The target is an addiction module toxin of the RelE/StbE family from Methanomicrobiales, or possibly one domain of it. The site is a largely helical surface, bordered by a strand and short loops, and the binder is a nanobody (VHH).

Target sequence: MSKFTLLISKGAERDLAQLPKFARRSLEVAFAELELLENPREKLGPLKGRAKGLYSLRTGEYRAILEIFDNKLMLLVIEAGHRKTIYRKYQS

Starting nanobody: QLQLVESGGGLVQAGGSMRLSCAASRNIDNYIMGWHRQAPGKQRELVAKIFLDLTNYADSVKGRFTISRDNTKNTVYLQMNSLKVEDTAVYYCAAKEILRGRTYWGQGTQVTVSS

Predicted complex (target, then binder):
């Protein structure tokens, strides 16, 4: 089993900074927990439709969107926000 | 700045046990804490990670090494059992900030396993 490193894009950093403090902390904890998993896909939901190939991580009413690069053992967080905002953009 | 100070290294016979400690200068709840090691002529490799109550280990140490933490002392431990000569290395404590990606390193402690 490969071990992934989690990275946060500049766009996702800006998204996180705009969230309530409690939501930012919840996502931070979820990201750290995700990095410790041997199989991070166990906690990720694959997106469908035009967002096929992307994954979501959920905590309460909030979501983060990730790309997975298996050849680099990298998880990249590309976006974060409230589920309603994310749902409108990525899930029809 | 986060400062990390390792202790507990030394000389031990193969089959023996040793516990390493890493004292952090502040609370560690926001960091992925870990142990890495570097043997002479080799690249530094991950040994174990811990965040809150979750742990992960390199395959080479599973079942022999245990990472743990004491929140009241801002300290992380590595209990090393059934030591082998190939465990000989300098062991480094590391702390990774998740949101900013910065990693802080200790200066290392030598562990030498003799046959």
């Amino acid at each position: 089993m490969s071990k992934f490193t989690l990275l946060i894009s500049k766009g996702a950093e800006r998204d996180l900074a705009q969230l309530p403090k409690f939501a930012r902390r919840s996502l931070e904890v979820a990201f750290a927990e995700l990095e410790l998993l041997e199989n991070p896909r166990e906690k990720l939901g694959p997106l469908k439709g035009r967002a096929k190939g992307l994954y979501s991580l959920r905590t309460g009413e909030y979501r983060a969107i990730l790309e997975i690069f298996d050849n680099k053992l990298m998880l990249l967080v590309i976006e974060a926000g409230h589920r309603k905002t994310i749902y409108r953009k990525y899930q029809s | 700045q986060l400062q990390l100070v390792e202790s507990g290294g030394g000389l031990v016979q193969a089959g023996g046990s040793m516990r390493l400690s890493c004292a952090a200068s502040r609370n560690i709840d926001n960091y992925i804490m870990g142990w890495h090691r570097q043997a002479p002529g080799k690249q530094r490799e991950l040994v174990a990670k811990i965040f809150l109550d979750l742990t992960n280990y390199a395959d080479s140490v599973k079942g022999r090494f245990t990472i743990s933490r004491d929140n009241t002392k801002n300290t992380v431990y590595l209990q090393m059992n059934s030591l082998k000569v190939e465990d000989t290395a300098v062991y480094y404590c590391a702390a990774k900030e998740i949101l900013r990606g910065r990693t802080y390193w200790g200066q290392g402690t030598q562990v030498t396993v003799s046959s």

All structures and outcomes here are model predictions, untested by experiment. Numbering is sequential along each chain and follows no antibody scheme.

In the starting model, nanobody residues I32 (CDR1), F51 (CDR2), I98 and L99 (CDR3) cover a nonpolar helical patch formed by target V29, F31, A32 and L36. Nanobody K49 and K96 both form salt bridges with target E35. Each mutant is made from, and compared with, the best design so far, called the incumbent. Edited positions always belong to the nanobody, and the residues they contact to the target.

## Mutant 1

The edits are E to D at position 97 and R to G at position 100, two CDR3 positions with no steady target contact. The modelled interaction is essentially unchanged, and the starting design stays. Neither new residue engages the target, and nanobody L99 loses its contact with F31. The replaced side chains appear to contribute little in this setting.

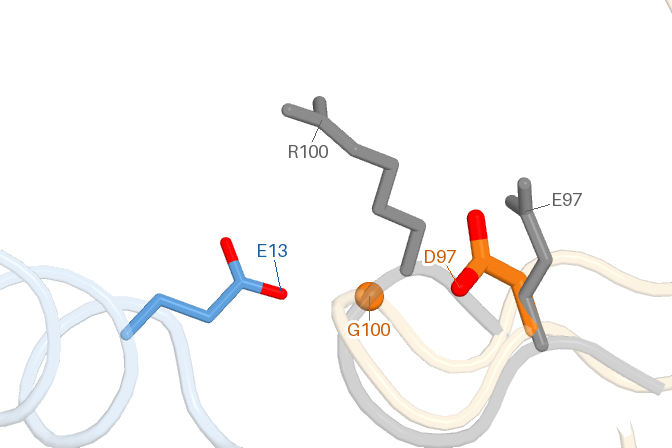
E to D at position 97 and R to G at position 100 near target E13, with old side chains gray, new ones orange and target residues blue. Throughout, dashed lines are the polar contacts of just the one model drawn; the text counts only contacts that most of the models share.

## Mutant 2

CDR2 receives K to L at position 49 and F to Y at position 51. K49 pairs with target E35 and touches L36, while F51 lies against V29, A32 and L36. The calculation strongly disfavors the pair and yields no reliable placement of the nanobody. A tyrosine hydroxyl may be costly to bury on this nonpolar patch, but the two edits cannot be separated.

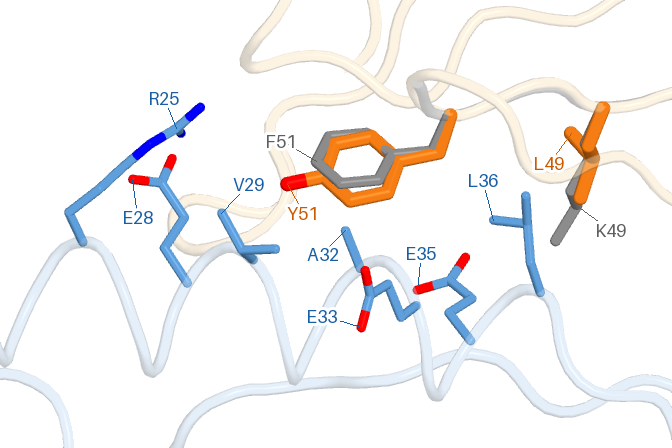
K to L at position 49 and F to Y at position 51, overlaid on the incumbent's pose beside target V29, A32, E35 and L36.

## Mutant 3

This mutant combines N to G at position 30 with L to M at position 54. In CDR1, N30 hydrogen-bonds to target R25; in CDR2, L54 rests on E33. The modelled interaction gets stronger, and the mutant becomes the incumbent. G30 only grazes R25 and E28, M54 reaches both E33 and L36, and nanobody N56 gains a hydrogen bond to K3. Flexible methionine may fit the helix more closely, or glycine may let CDR1 relax.

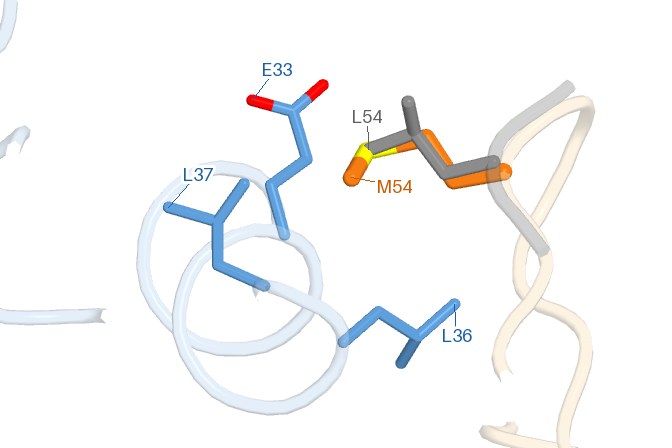
L to M at position 54, with target E33, L36 and L37.

## Mutant 4

The edits, both in CDR2, are K to Y at position 49 and T to E at position 55. K49 contacts target E35 and L36, whereas T55 just brushes L36. The modelled interaction gets much weaker, and no dependable complex emerges. A rigid aromatic ring may be too bulky at position 49, and an added glutamate could be repelled by this acidic part of the target.

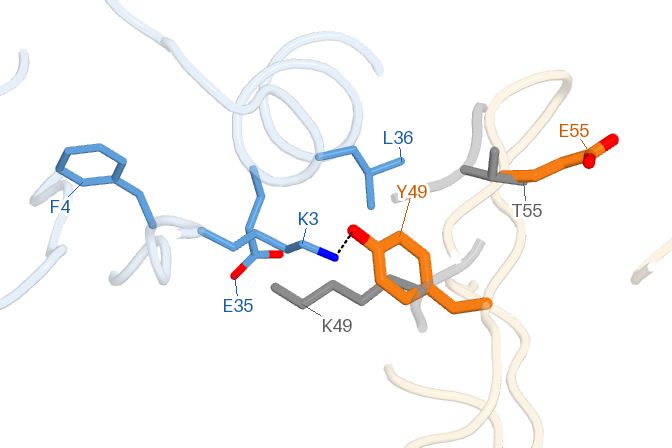
K to Y at position 49 and T to E at position 55, with target K3, F4, E35 and L36.

## Mutant 5

Three edits come together: M to R at position 54, K to R at position 96 and L to Y at position 99. M54 touches target E33 and L36, K96 bonds to E35 and the L6 backbone, and L99 sits against R24, E28 and F31. The combination is disfavored by the calculation. R54 gains a salt bridge to E33 and R96 keeps both of the lysine's bonds, while Y99 trades F31 for L16 and A17. These contacts do not readily explain the decline.

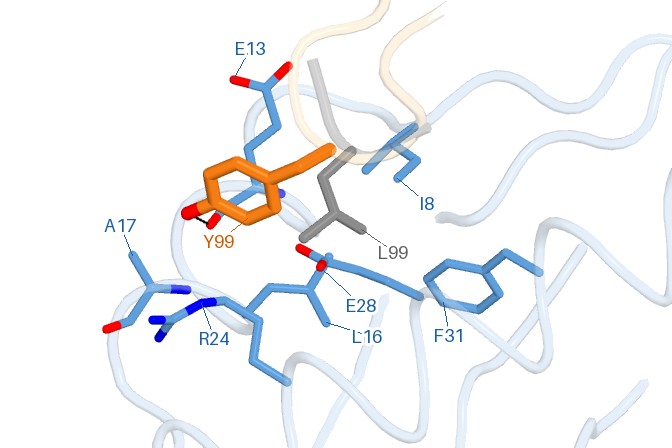
L to Y at position 99, with target L16, A17, R24, E28 and F31.

## Mutant 6

Here G to T at position 30 accompanies K to D at position 96. G30 has only glancing contacts, while K96 links CDR3 to target E35 and the L6 backbone. The calculation heavily disfavors this mutant, leaving its placement uncertain. Charge reversal is the likelier cause, since aspartate would repel E35 and cannot replace lysine as a hydrogen-bond donor, although threonine may contribute.

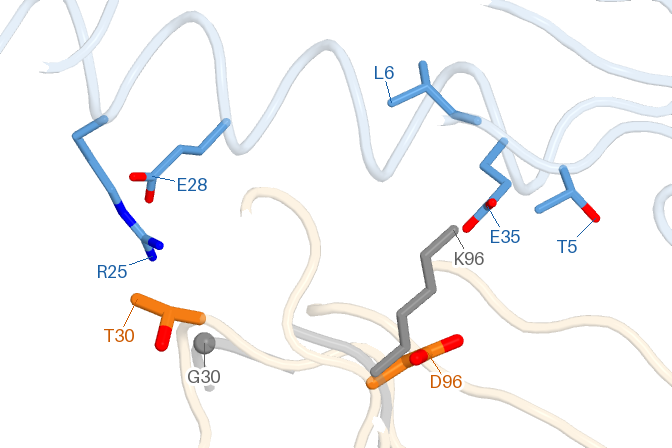
G to T at position 30 and K to D at position 96, with target L6, R25, E28 and E35.

## Mutant 7

The edits are D to R at position 29 and F to E at position 51. D29, in CDR1, lightly touches target R25, and F51 covers V29, A32 and L36. A far weaker modelled interaction results, with no well-defined binding mode. Either edit could be responsible: glutamate puts a charge on a nonpolar patch, and arginine brings a like charge toward R25.

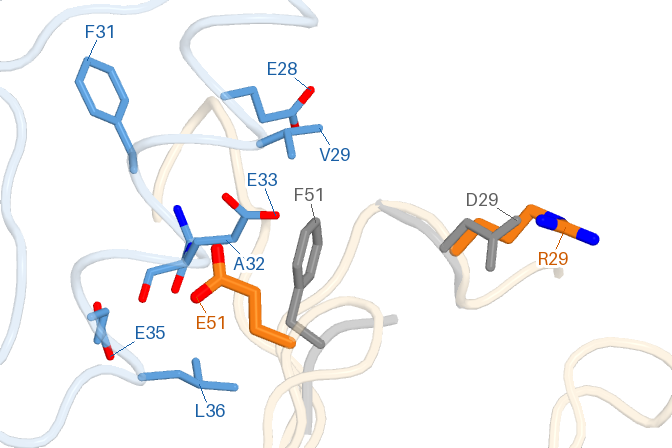
D to R at position 29 and F to E at position 51, overlaid on the incumbent's pose beside target V29, A32, E33 and L36.

## Mutant 8

This mutant carries I to L at position 50, I to T at position 98 and L to I at position 99. I50 skims target L36, I98 contacts E28, F31 and A32, and L99 meets R24, E28 and F31. The set is strongly disfavored by the calculation, which cannot place the nanobody with confidence. Polar threonine and altered branching at position 99 may spoil the fit of CDR3 around target F31.

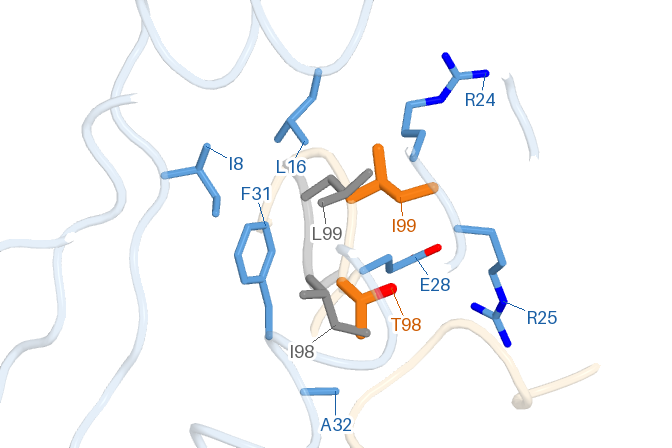
I to T at position 98 and L to I at position 99, overlaid on the incumbent's pose beside target R24, E28, F31 and A32.

## Mutant 9

The edits are M to L at position 54, K to R at position 96 and I to L at position 98. M54 lies on target E33 and L36, K96 holds E35 and the L6 backbone, and I98 touches E28, F31 and A32. The modelled interaction becomes much weaker, leaving no trustworthy contacts to explain why. L54 and R96 each appear in earlier, well-placed designs, so leucine's shape at position 98, or the combination, may be at fault.

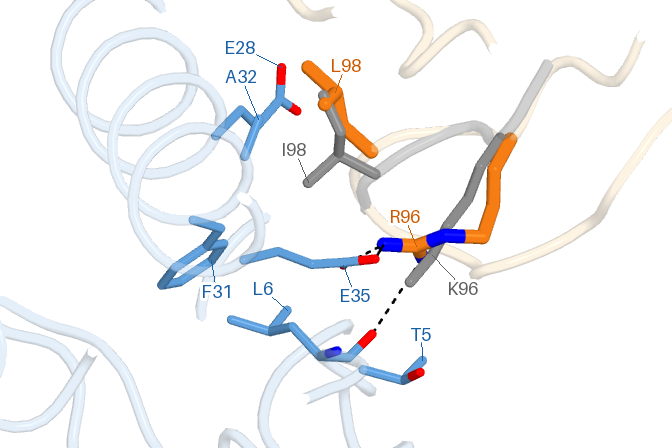
K to R at position 96 and I to L at position 98, with target L6, F31, A32 and E35.

## Mutant 10

N to R at position 56 is paired with I to V at position 98. N56, in CDR2, hydrogen-bonds to target K3 and the L36 backbone; I98 rests on E28, F31 and A32. The calculation strongly favors this mutant, and both edits are carried forward. R56 lies against K3 and L36 without those hydrogen bonds, and V98 retains E28 and F31. Elsewhere, nanobody D29 gains a salt bridge to R25, while F51 leaves L36. The smaller valine may let the nanobody resettle, and arginine may suit the acidic surroundings.

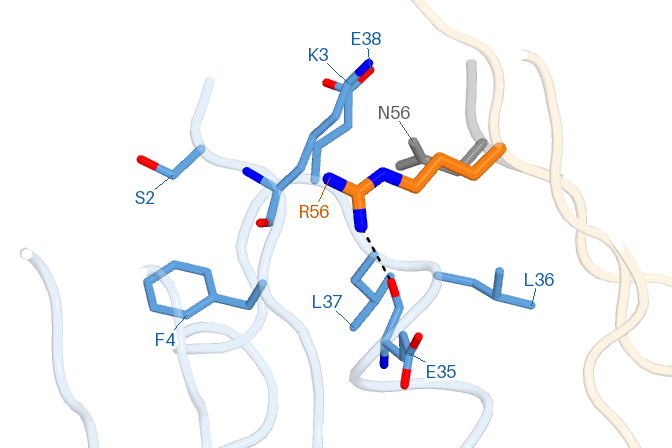
N to R at position 56, with target K3, L36, L37 and E38.

## Mutant 11

Each CDR receives one edit: I to M at position 32, K to L at position 49 and G to N at position 101. I32 touches target A32 and E35, K49 pairs with E35 and touches L36, and G101 has no steady partner. The modelled interaction strengthens, making this the incumbent. M32 covers A32 and L36, L49 meets K3 and L36, and nanobody V98 picks up A32. N101 lies along L7 and I8 and hydrogen-bonds to the I8 backbone. Nonpolar packing and a longer hold on the strand plausibly outweigh the lost salt bridge. Leucine at position 49, also present in mutant 2, is thus acceptable in this context.

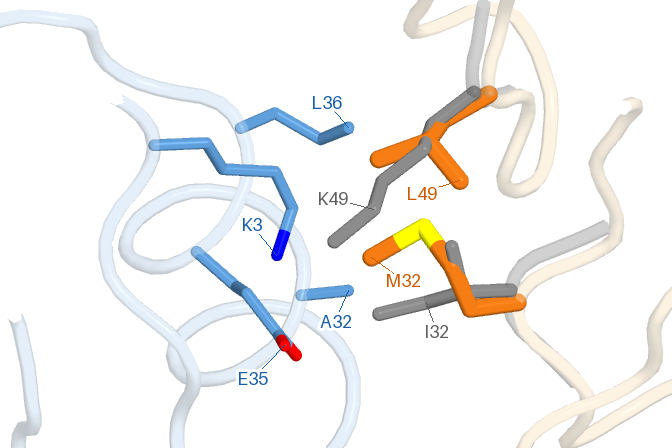
I to M at position 32 and K to L at position 49, with target K3, A32, E35 and L36.

## Mutant 12

The edits are G to A at position 30 and R to N at position 56. G30 grazes target R25 and E28, while R56 now spans K3, L36 and E38 and hydrogen-bonds to the L37 backbone. The modelled interaction gets weaker. A30 remains peripheral, N56 makes only a hydrogen bond to the L36 backbone, and nanobody D29 exchanges its salt bridge with R25 for a backbone hydrogen bond. The loss of either arginine's reach or that bridge could account for the result.

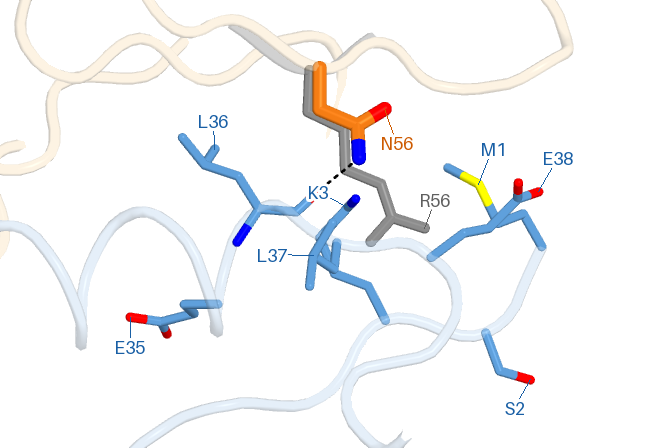
R to N at position 56, with target K3, L36, L37 and E38.

## Mutant 13

CDR2 receives M to N at position 54 and R to V at position 56. M54 rests on target E33, and R56 engages K3 and L36 through E38. This pair is disfavored by a wide margin in the calculation. N54 hydrogen-bonds to E33, V56 reaches only L36, and nanobody L49 loses K3. The shorter side chains probably leave this end of the helix poorly covered.

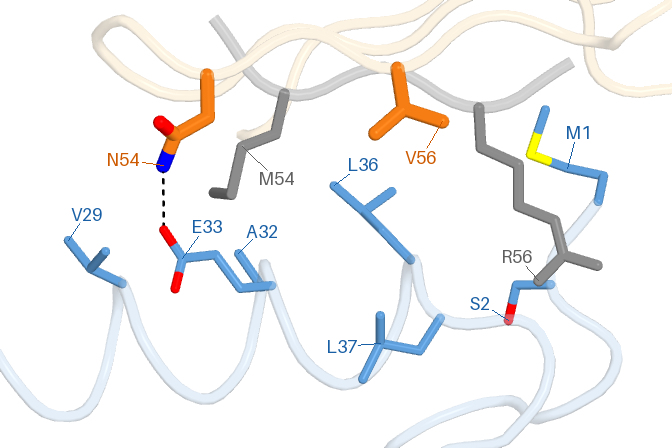
M to N at position 54 and R to V at position 56, with target E33, L36 and L37.

## Mutant 14

In CDR3, L to R at position 99 joins N to G at position 101. L99 contacts target R24, E28 and F31, and N101 holds the strand at L7 and I8. The modelled interaction weakens sharply, and the binding geometry is unresolved. Earlier incumbents are placed well with G101, which suggests that a positive charge near F31 and R24 adds to any cost of removing the asparagine.

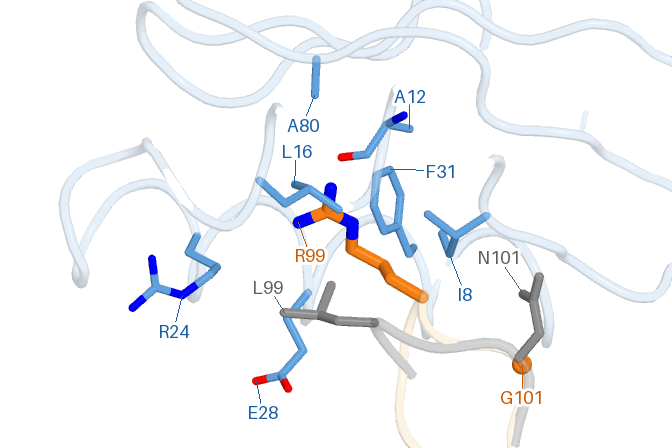
L to R at position 99 and N to G at position 101, overlaid on the incumbent's pose beside target I8, R24, E28 and F31.

## Mutant 15

The edits are M to I at position 32 and L to Q at position 99. M32 covers target A32 and L36, while L99 sits among R24, E28 and F31. The calculation strongly disfavors the mutant and finds no convincing arrangement of the complex. Because earlier incumbents accommodate I32, polar glutamine beside target F31 is the more likely problem, though it is not tested alone.

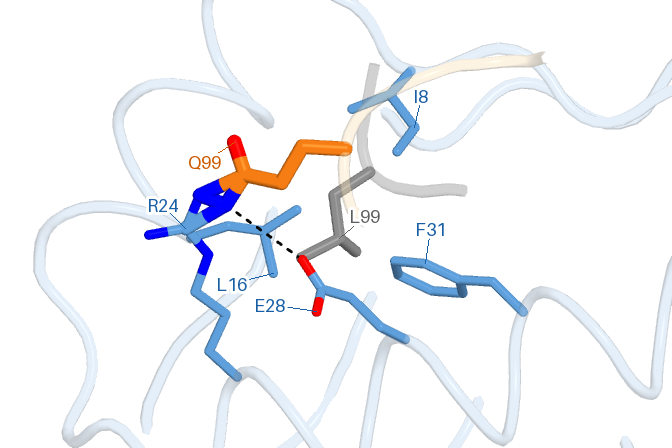
L to Q at position 99, with target L16, R24, E28 and F31.

## Mutant 16

This mutant has M to F at position 32 and V to I at position 98. Both old residues touch target A32, with M32 also on L36 and V98 on E28. The modelled interaction is much weaker. F32 contacts E35 and L36, and I98 contacts F31 and A32. Nanobody D29 loses its salt bridge to R25, and R56 loses K3. Two enlarged side chains at the center may displace the edges of the interface.

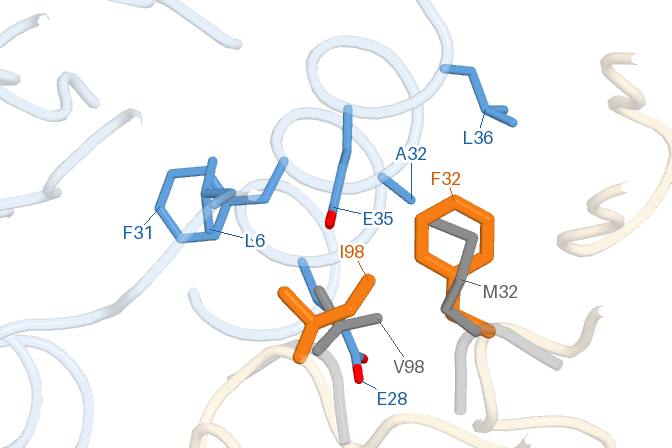
M to F at position 32 and V to I at position 98, with target F31, A32, E35 and L36.

## Mutant 17

The edits are M to I at position 32, R to G at position 100 and N to P at position 101. M32 lies on target A32 and L36, R100 brushes I8 and E13, and N101 engages L7 and I8. The trio is heavily disfavored by the calculation. I32 touches A32, E35 and L36, but G100 only skims I8 and P101 only E13. Nanobody L46 and L49 both lose K3, and L99 loses R24. Proline cannot donate a hydrogen bond and may reshape CDR3, loosening its hold on the strand.

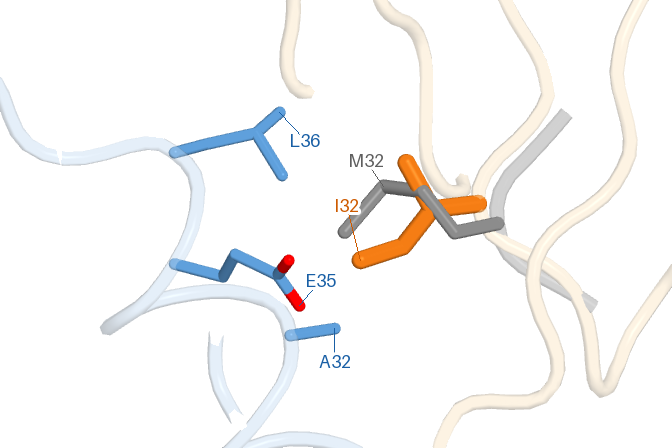
M to I at position 32, with target A32, E35 and L36.

## Resulting design

The overall best is mutant 11, whose modelled interaction is far stronger than that of the start and whose interface is confidently predicted. It carries G30 and M54 from mutant 3, R56 and V98 from mutant 10, and its own M32, L49 and N101.

Final nanobody: QLQLVESGGGLVQAGGSMRLSCAASRNIDGYMMGWHRQAPGKQRELVALIFLDMTRYADSVKGRFTISRDNTKNTVYLQMNSLKVEDTAVYYCAAKEVLRNRTYWGQGTQVTVSS

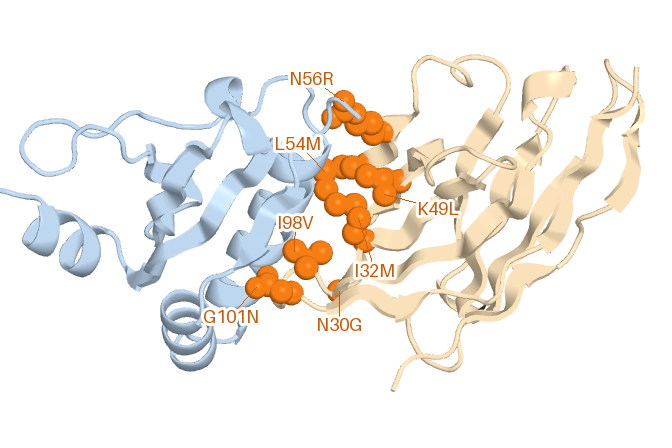
The whole final complex, with the target pale blue, the nanobody pale orange and side chains that differ from the start as orange spheres.

Because every mutant combines edits, preferences at single positions are inferences. The predictions favor a nonpolar center fitted to the target helix: methionine at nanobody position 32 and leucine at 49 over target L36, phenylalanine at 51 over V29 and A32, methionine at 54 along E33, a compact valine at 98 beside A32, and leucine at 99 against F31.

Around that center, they favor polar anchors. Nanobody K96 holds target E35 and the L6 backbone, N101 bonds to the strand at I8, and the long R56 reaches the loop at L37 and E38. Nanobody D29 and framework K62 add salt bridges to target R25 and E38, respectively.

The predictions argue against combinations that add polarity or charge at nanobody positions 51, 98 or 99, put aromatic bulk at 32 or 49, reverse the charge at 29 or 96, shorten R56, or replace N101 with glycine or proline.